Shaping a minibinder to an antibiotic biosynthesis monooxygenase

The site on this antibiotic biosynthesis monooxygenase from Gammaproteobacteria mixes hydrophobic and charged chemistry. Leucines, methionines and valines from helices and strands lie among arginines and aspartates, so a binder has to cover nonpolar surface while accommodating the polar groups beside it. All structures and binding effects here come from computational prediction, and none has been measured.

Target sequence: MIIVHGIIPIKAAQRDKALDLARVMSEATQTEDGCISYEFYVGLRDPNTLILLQEWENMEALAGHLRTDHMRVFLDELPNVLAGQVMTRRYAVQAEPEPAKETGSPPPIIH

Starting binder, a 90-residue minibinder: MISQELWNELVDLALEVVDKNMSAEEIEEELKKMFEEFNLDSPKEVRSAIFYFRFLLLQLADDDAMREVAQDFQQLLKELEEKEKEKEEQ

Computed backbone of the complex, before any changes:
Amino acid sequence: MIIVHGIIPIKAAQRDKALDLARVMSEATQTEDGCISYEFYVGLRDPNTLILLQEWENMEALAGHLRTDHMRVFLDELPNVLAGQVMTRRYAVQAEPEPAKETGSPPPIIH
Amino acid sequence: MISQELWNELVDLALEVVDKNMSAEEIEEELKKMFEEFNLDSPKEVRSAIFYFRFLLLQLADDDAMREVAQDFQQLLKELEEKEKEKEEQ
């Protein structure tokens, strides 16, 4: 399973357009083969920051997503609404026998 | 908006970059060949293709590699915008 986490800063003046682009992109993407989940979220502290969380079965599914027409359309419009650089992080997740369980949670990230 | 054929070539290159850990120079050479093959004469089309390619890399690679590559492409975009102005004046 592959997880992609994106942080997308949007212009306040273009917020409605950005949210519409995100809705259209999400609706189209959720129908793709190998899409486990694909959703945009709005930050509570900064409502002009979009968080994109994606879950794909494998690299083939992610590669297929990148080839779609709705990806091409989304990227054609995205520069018009961006306030800064997109930041992303990709994770490859593979199930393994668990080592001895630790009792602590990771500390929360506070900014 | 770029053609579907060019889009597919950009995706293929982005996947190859990650698979082979290509250098910025190798990537630039491949992009230049691709733009010539698809007869991209407009700096606007080239700028769009580079923006798309940078975003594709962001989906596929980790942050350190993406930052270095993204910075190189930001400079390339600036140079291409200047060339677009020159072509329009001719």

The starting binder meets the target mainly through its N terminus and helices 1 and 3. Each design mutates the running best, initially this sequence, and is compared with it.

1. Asp12Lys with Leu58Asp is predicted to impair binding. In helix 1, the lysine cannot keep the aspartate's salt bridge to target Arg67. In helix 3, the new aspartate only grazes target Thr88, where leucine provided packing and a backbone hydrogen bond. Either loss could be responsible.

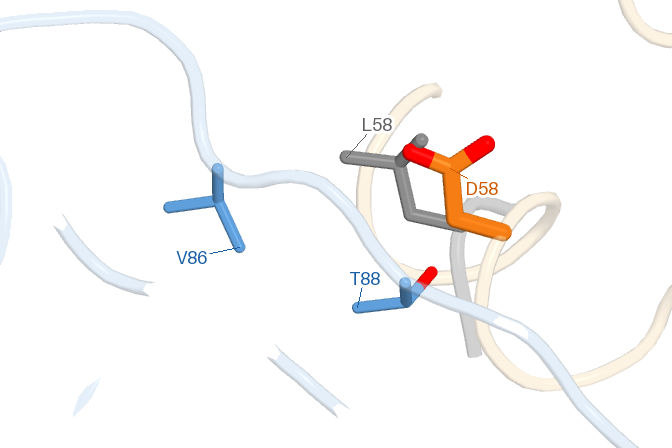
Leu58Asp beside target Val86 and Thr88, with the old side chain gray, the new one orange and target residues blue. These views use one predicted model apiece and draw its polar contacts as dashes; only those that persist from model to model count as bonds in the text.

2. With Ser3Tyr and Phe51Val, predicted affinity is lower. Position 3, in the N-terminal loop, has little contact to lose. Phe51, however, reaches from helix 3 to target Pro79 and Leu82, and valine appears too short to do so. Binder Ile2 also loses its backbone hydrogen bond to target Arg72.

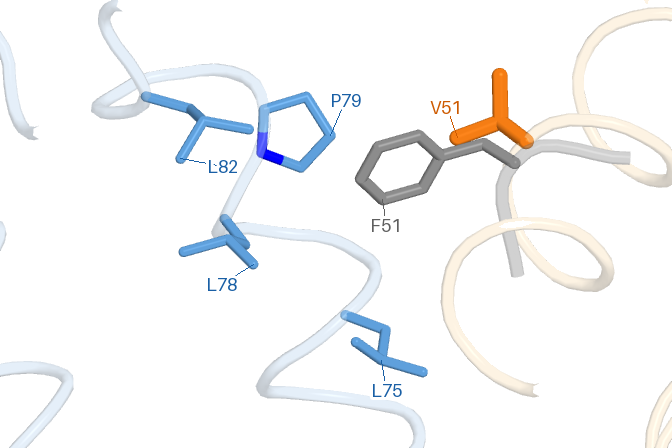
Phe51Val with target Leu75, Leu78, Pro79 and Leu82.

3. Val11Glu plus Phe55Ile is strongly disfavored by the calculation. The helix 1 glutamate gains a salt bridge to target Arg67 but gives up valine's contact with target Leu66. In helix 3, isoleucine keeps target Leu75 and Val86 but loses Met71. A new ion pair apparently cannot compensate for the thinner hydrophobic packing.

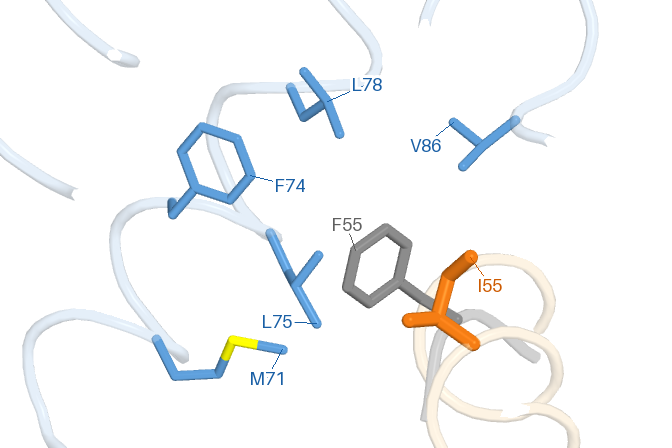
Phe55Ile among target Met71, Phe74, Leu75, Leu78 and Val86.

4. Tyr52Phe and Met66Gln leave predicted affinity essentially unchanged. The ring at position 52 in helix 3 still rests against target Leu75 and Asp76, so the lost hydrogen bond to Asp76 seems dispensable. Binder Met66, in helix 4, only brushed target Thr88. The starting sequence remains the running best.

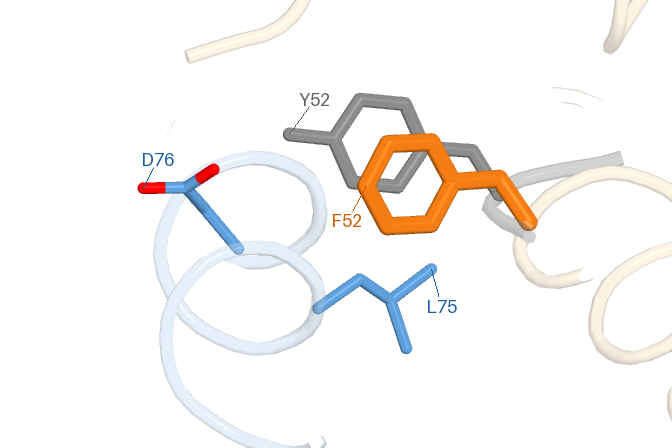
Tyr52Phe next to target Leu75 and Asp76.

5. The combination of Leu15Phe, Leu56Lys and Leu58Tyr is expected to reduce affinity sharply. The three leucines contacted target Ala63, Leu66 and Thr88, respectively, but the mutant cannot be placed reliably, so its contacts are unknown. A lysine charge against target Leu66 is a plausible liability, as is the bulk of either new ring.

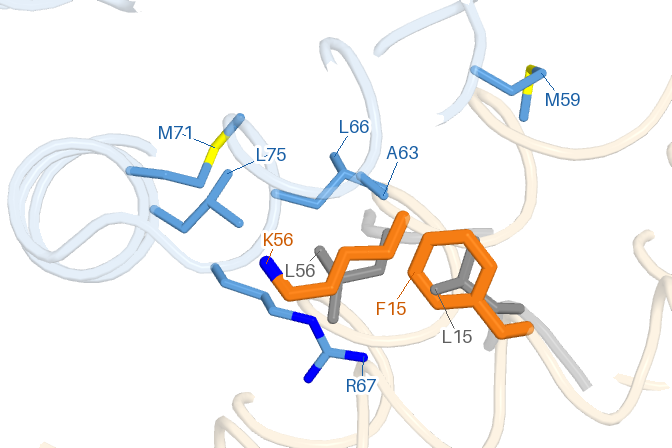
Leu15Phe and Leu56Lys with target Met59, Ala63, Leu66, Arg67, Met71 and Leu75.

6. Met1Arg with Ser3Asp makes no appreciable difference to predicted binding. Arginine gives up methionine's packing against target Val73 and Asp76 and forms no salt bridge, while the aspartate finds no lasting partner. These N-terminal side chains seem to matter little, although small gains elsewhere could mask a cost.

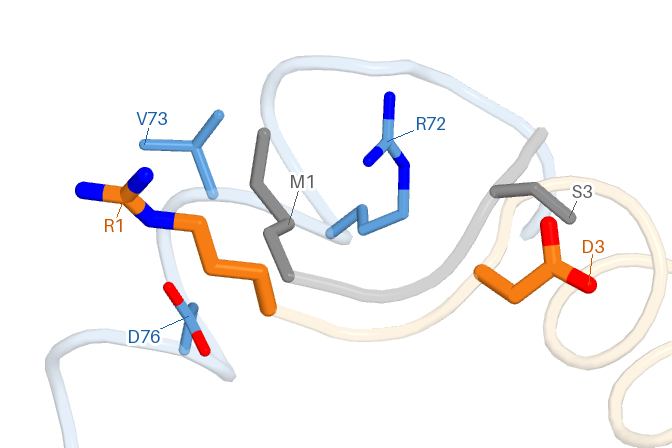
Met1Arg and Ser3Asp near target Arg72, Val73 and Asp76.

7. A binder carrying Met1Tyr, Trp7Asp and Phe55Gln is predicted to bind far more weakly. Trp7, in helix 1, covered target Met71, Arg72 and Leu75 and hydrogen-bonded to the backbone of target Leu66; aspartate engages only Arg72, with a salt bridge. Gln55 retains only target Leu75, and Tyr1 is disengaged. Stripping two aromatics from the hydrophobic patch is the likely cause.

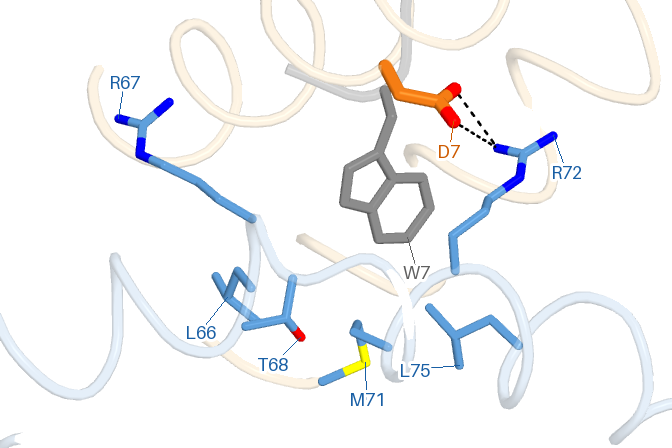
Trp7Asp with target Leu66, Arg67, Thr68, Met71, Arg72 and Leu75.

8. The calculation is indifferent to Arg54Gln with Gln59Thr, both in helix 3. Binder Arg54 had only a glancing contact with target Gln85. Threonine trades the glutamine's contacts with target Gln54 and Leu66 for a backbone hydrogen bond to target Thr88, which looks like an even exchange. Neither mutation is kept.

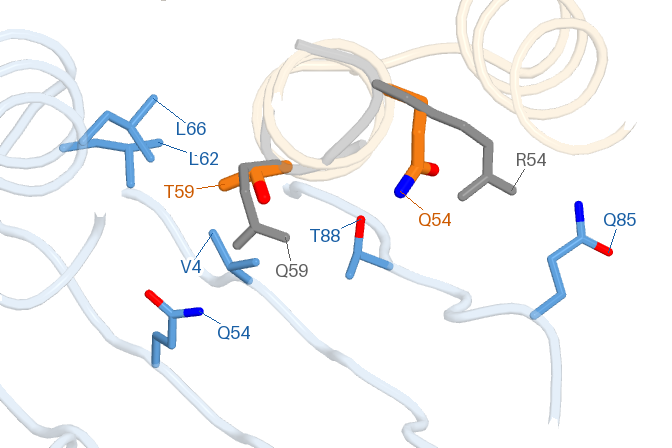
Gln59Thr and Arg54Gln with target Val4, Gln54, Leu62, Leu66, Gln85 and Thr88.

9. Trp7His together with Asp62Pro is predicted to improve binding. Histidine preserves the hydrogen bond to the backbone of target Leu66 and the contacts with target Met71 and Arg72, exchanging Leu75 for Arg67. Binder Phe51 now reaches target Leu75 and Leu78. Pro62 makes only slight contact with target Arg90 but may stiffen the loop after helix 3. The credit cannot be divided, and both enter the running best.

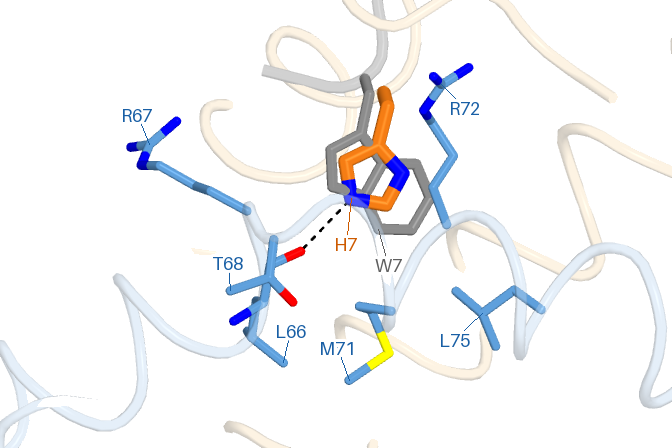
Trp7His with target Leu66, Arg67, Thr68, Met71, Arg72 and Leu75.

10. Predicted affinity is much lower with Phe51Ala and Leu60Arg. Alanine abandons the patch formed by target Leu75, Leu78, Pro79 and Leu82, echoing the valine in design 2. At the end of helix 3, Arg60 keeps the backbone hydrogen bond to target Arg90 and touches target Met59, but it loses target Leu62 and Leu66 and brings its positive charge close to Arg90. Both mutations plausibly hurt.

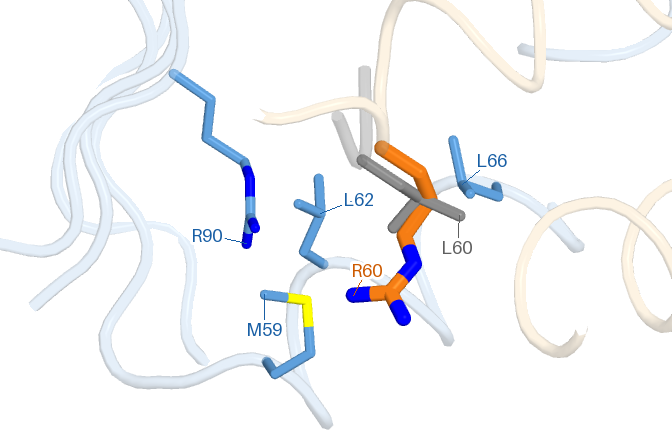
Leu60Arg with target Met59, Leu62, Leu66 and Arg90.

11. Ser3Glu and Val11Tyr are expected to reduce affinity substantially. Glu3 stays peripheral. Tyr11 keeps target Leu66 and Arg67 and adds a hydrogen bond to the backbone of target Ala63, but binder His7 loses target Met71 and binder Asp12 loses its salt bridge. The large ring may disturb the seating of helix 1.

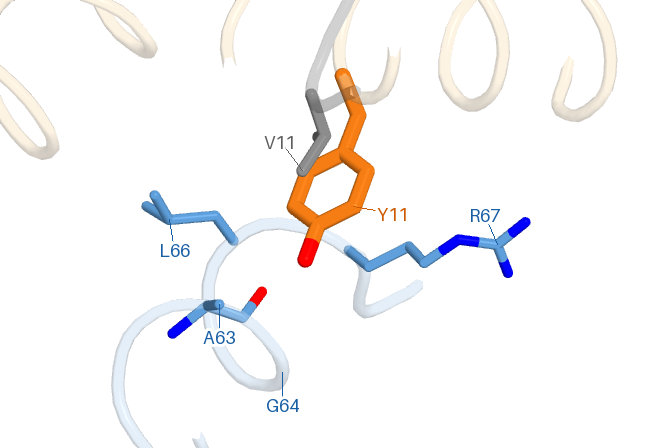
Val11Tyr with target Ala63, Gly64, Leu66 and Arg67.

12. Leu56Ile, Asp64Glu and Arg67Glu are together neutral for predicted binding. Isoleucine keeps target Leu75 but lets go of target Leu66, and loop position 64 had little contact. Replacing binder Arg67 in helix 4 removes a like-charge approach to target Arg89, but also packing there and a hydrogen bond to the backbone of target Thr88. These effects may cancel.

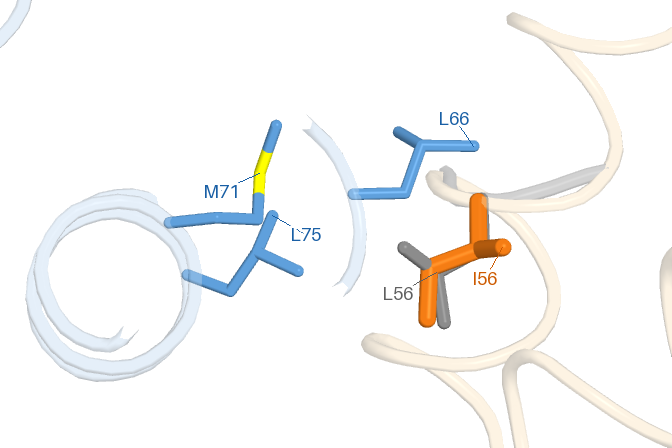
Leu56Ile with target Leu66, Met71 and Leu75.

13. With Gln4Gly and Leu60Val, predicted affinity holds steady. Glycine sheds the helix 1 glutamine's hydrogen bonds to target Arg67 and Arg72, suggesting that these exposed bonds are worth little. Valine swaps target Leu66 for Met59 while keeping target Leu62 and the backbone bond to target Arg90. Unlike arginine, it preserves the position's nonpolar character.

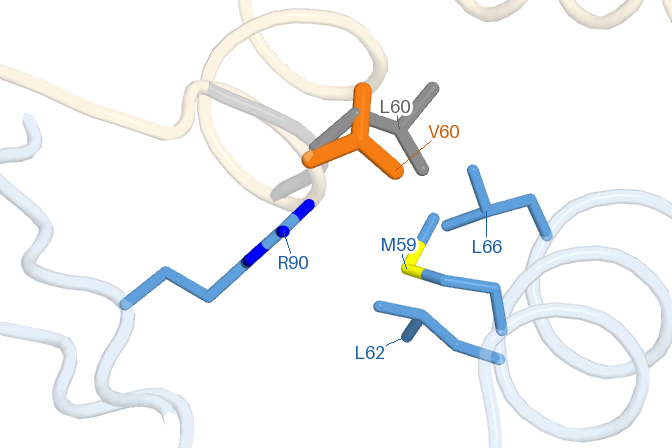
Leu60Val with target Met59, Leu62, Leu66 and Arg90.

14. Gln4Asn, Gln59Arg and Ala61Val are predicted to impair binding severely. Asn4 still bonds to target Arg72, and loop residue Val61 makes no lasting contact. Arg59 loses target Gln54 and Leu66, while binder Leu58 and Arg67 both lose their hydrogen bonds to target Thr88. The long, charged side chain may push the binder off this strand, though valine could contribute.

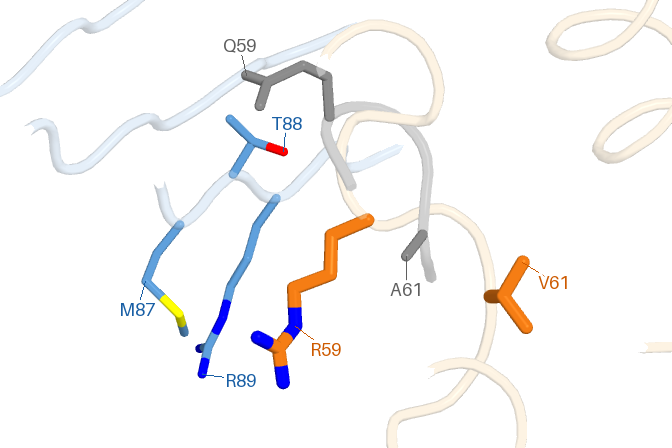
Gln59Arg and Ala61Val with target Met87, Thr88 and Arg89, the old binder superposed on the new pose.

15. Tyr52Ser with Gln59Thr is favored by the calculation. Serine gives up tyrosine's hydrogen bonds and packing around target Arg72 and Asp76, remaining just within reach of target Leu75. Threonine drops the bond to target Gln54 and nestles against target Val4 and Leu66. Smaller side chains may let helix 3 settle better, but threonine brought no net gain in design 8, so context seems to matter. Both mutations are carried forward.

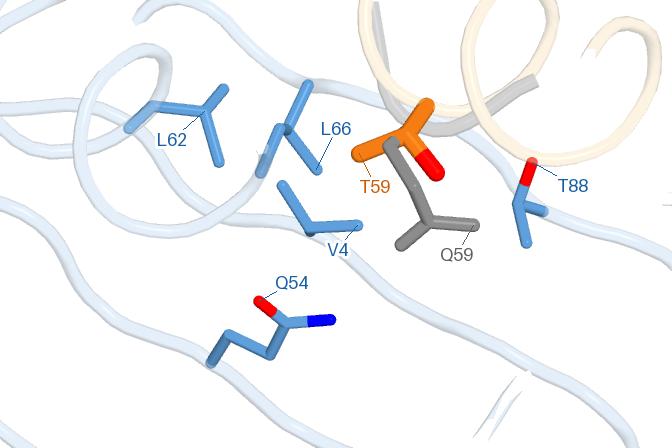
Gln59Thr with target Val4, Gln54, Leu62, Leu66 and Thr88.

16. The design with Met1Gly, Phe55Tyr and Asp63Gly is predicted to bind more tightly. Tyr55 keeps target Met71, Phe74, Leu75 and Val86, and exchanges Leu78 for Thr88. Gly1 replaces side-chain packing with a backbone hydrogen bond to target Asp76. In the loop, previously unengaged position 63 now bonds backbone to backbone with target Arg90, perhaps through glycine's conformational freedom, and binder Leu60 regains its own bond to that residue. All three join the running best, their separate effects unresolved.

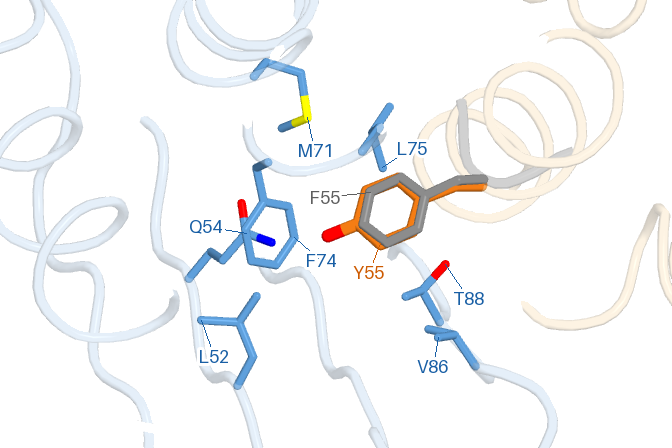
Phe55Tyr with target Leu52, Gln54, Met71, Phe74, Leu75, Val86 and Thr88.

17. Ile2Val, Glu28Lys and Ala61Val are disfavored by the calculation. Val2 keeps the backbone bond to target Arg72 and takes over the one from binder Gly1 to target Asp76. Position 28, in helix 2, is off the interface, and Val61 merely skims target Arg90, as alanine did. Binder Gln74 loses target Gln85, but the contacts offer no clear explanation.

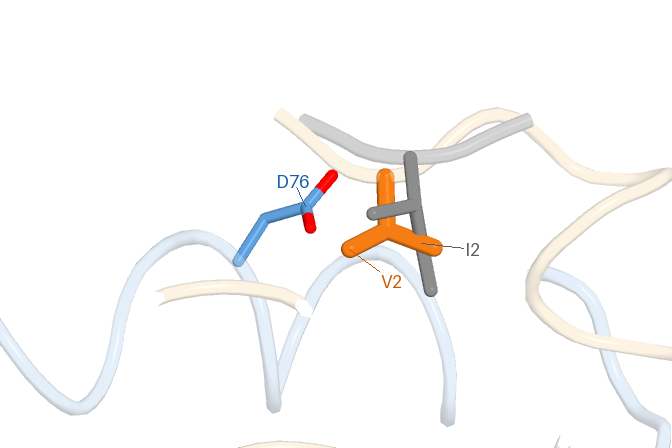
Ile2Val beside target Asp76.

18. Predicted affinity is lower for Ser48Leu with Met66Ser. Leucine in helix 3 makes a new contact with target Asp76, while binder Gly1 loses its bond to that residue. A nonpolar group is a poor partner for a carboxylate, which may be the cost. Position 66 stays clear of the target, although serine could weaken helix 4.

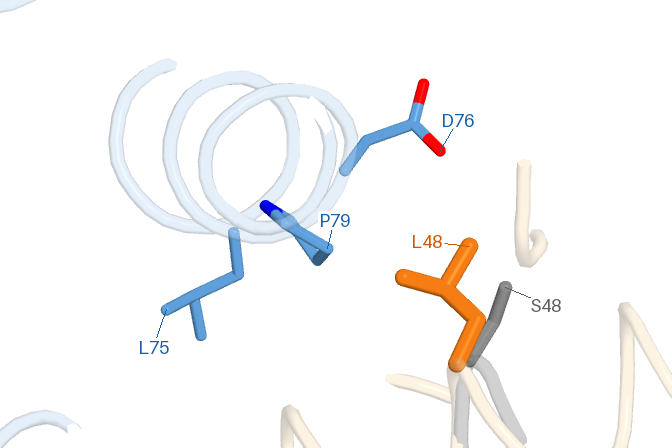
Ser48Leu with target Leu75, Asp76 and Pro79.

19. Ile2Val, Gln4Met and Asn8Leu leave predicted binding about where it was. Val2 again takes over the bond to target Asp76. In helix 1, Met4 trades hydrogen bonds for packing against target Asp69 and Arg72, and Leu8 lies against target Arg67. Extra nonpolar contact along this charged rim seems to buy little, and the running best stands.

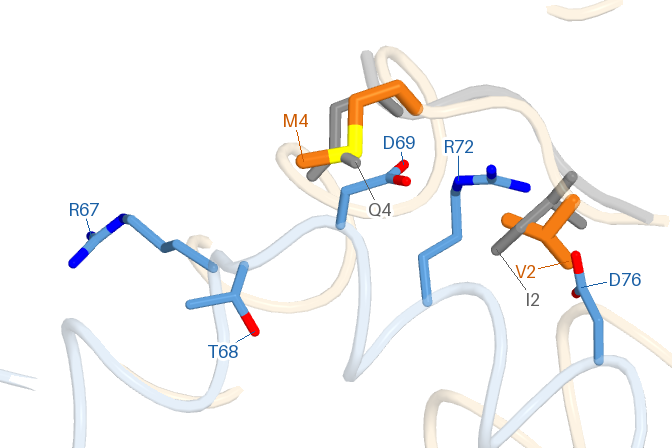
Gln4Met and Ile2Val with target Arg67, Thr68, Asp69, Arg72 and Asp76.

The best design overall is design 16, which carries Met1Gly, Trp7His, Tyr52Ser, Phe55Tyr, Gln59Thr, Asp62Pro and Asp63Gly. Its interface is modelled with confidence, and its predicted affinity is much higher than that of the starting binder.

Final sequence: GISQELHNELVDLALEVVDKNMSAEEIEEELKKMFEEFNLDSPKEVRSAIFSFRYLLLTLAPGDAMREVAQDFQQLLKELEEKEKEKEEQ

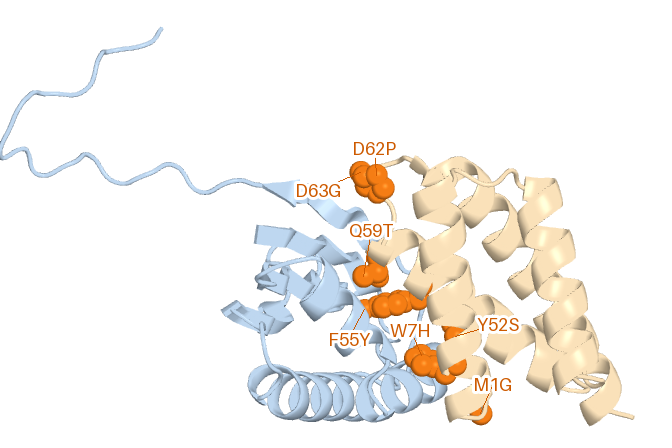
The final complex, with the target pale blue, the binder pale orange and side chains that differ from the start as orange spheres.

Since the mutations came in groups, the preferences at single positions are inferences. The predictions favor a hydrophobic face on helix 3, with phenylalanine at binder position 51 over target Leu75, Leu78, Pro79 and Leu82, and an aromatic at 55 against target Met71, Phe74 and Val86. Binder positions 56, 58 and 60 suit aliphatic residues, while 52 can be small. A compact threonine at 59 fits between target Val4, Leu62 and Leu66 and hydrogen-bonds to target Thr88. The following loop does well with Pro62 and Gly63, its backbone meeting target Arg90 and its Asp64 pairing with target Arg89.

On helix 1, the predictions favor a hydrogen-bonding ring such as histidine at 7, a small nonpolar residue at 11, and aspartate at 12 opposite target Arg67. Binder positions 1 and 4 are more permissive. They argue against shrinking the aromatics at 51 and 55, adding bulk at 11, introducing valine at 61, or placing charges at 7, 11, 56, 58, 59 or 60. On this target, a salt bridge gained at the expense of hydrophobic packing is predicted to be a poor trade.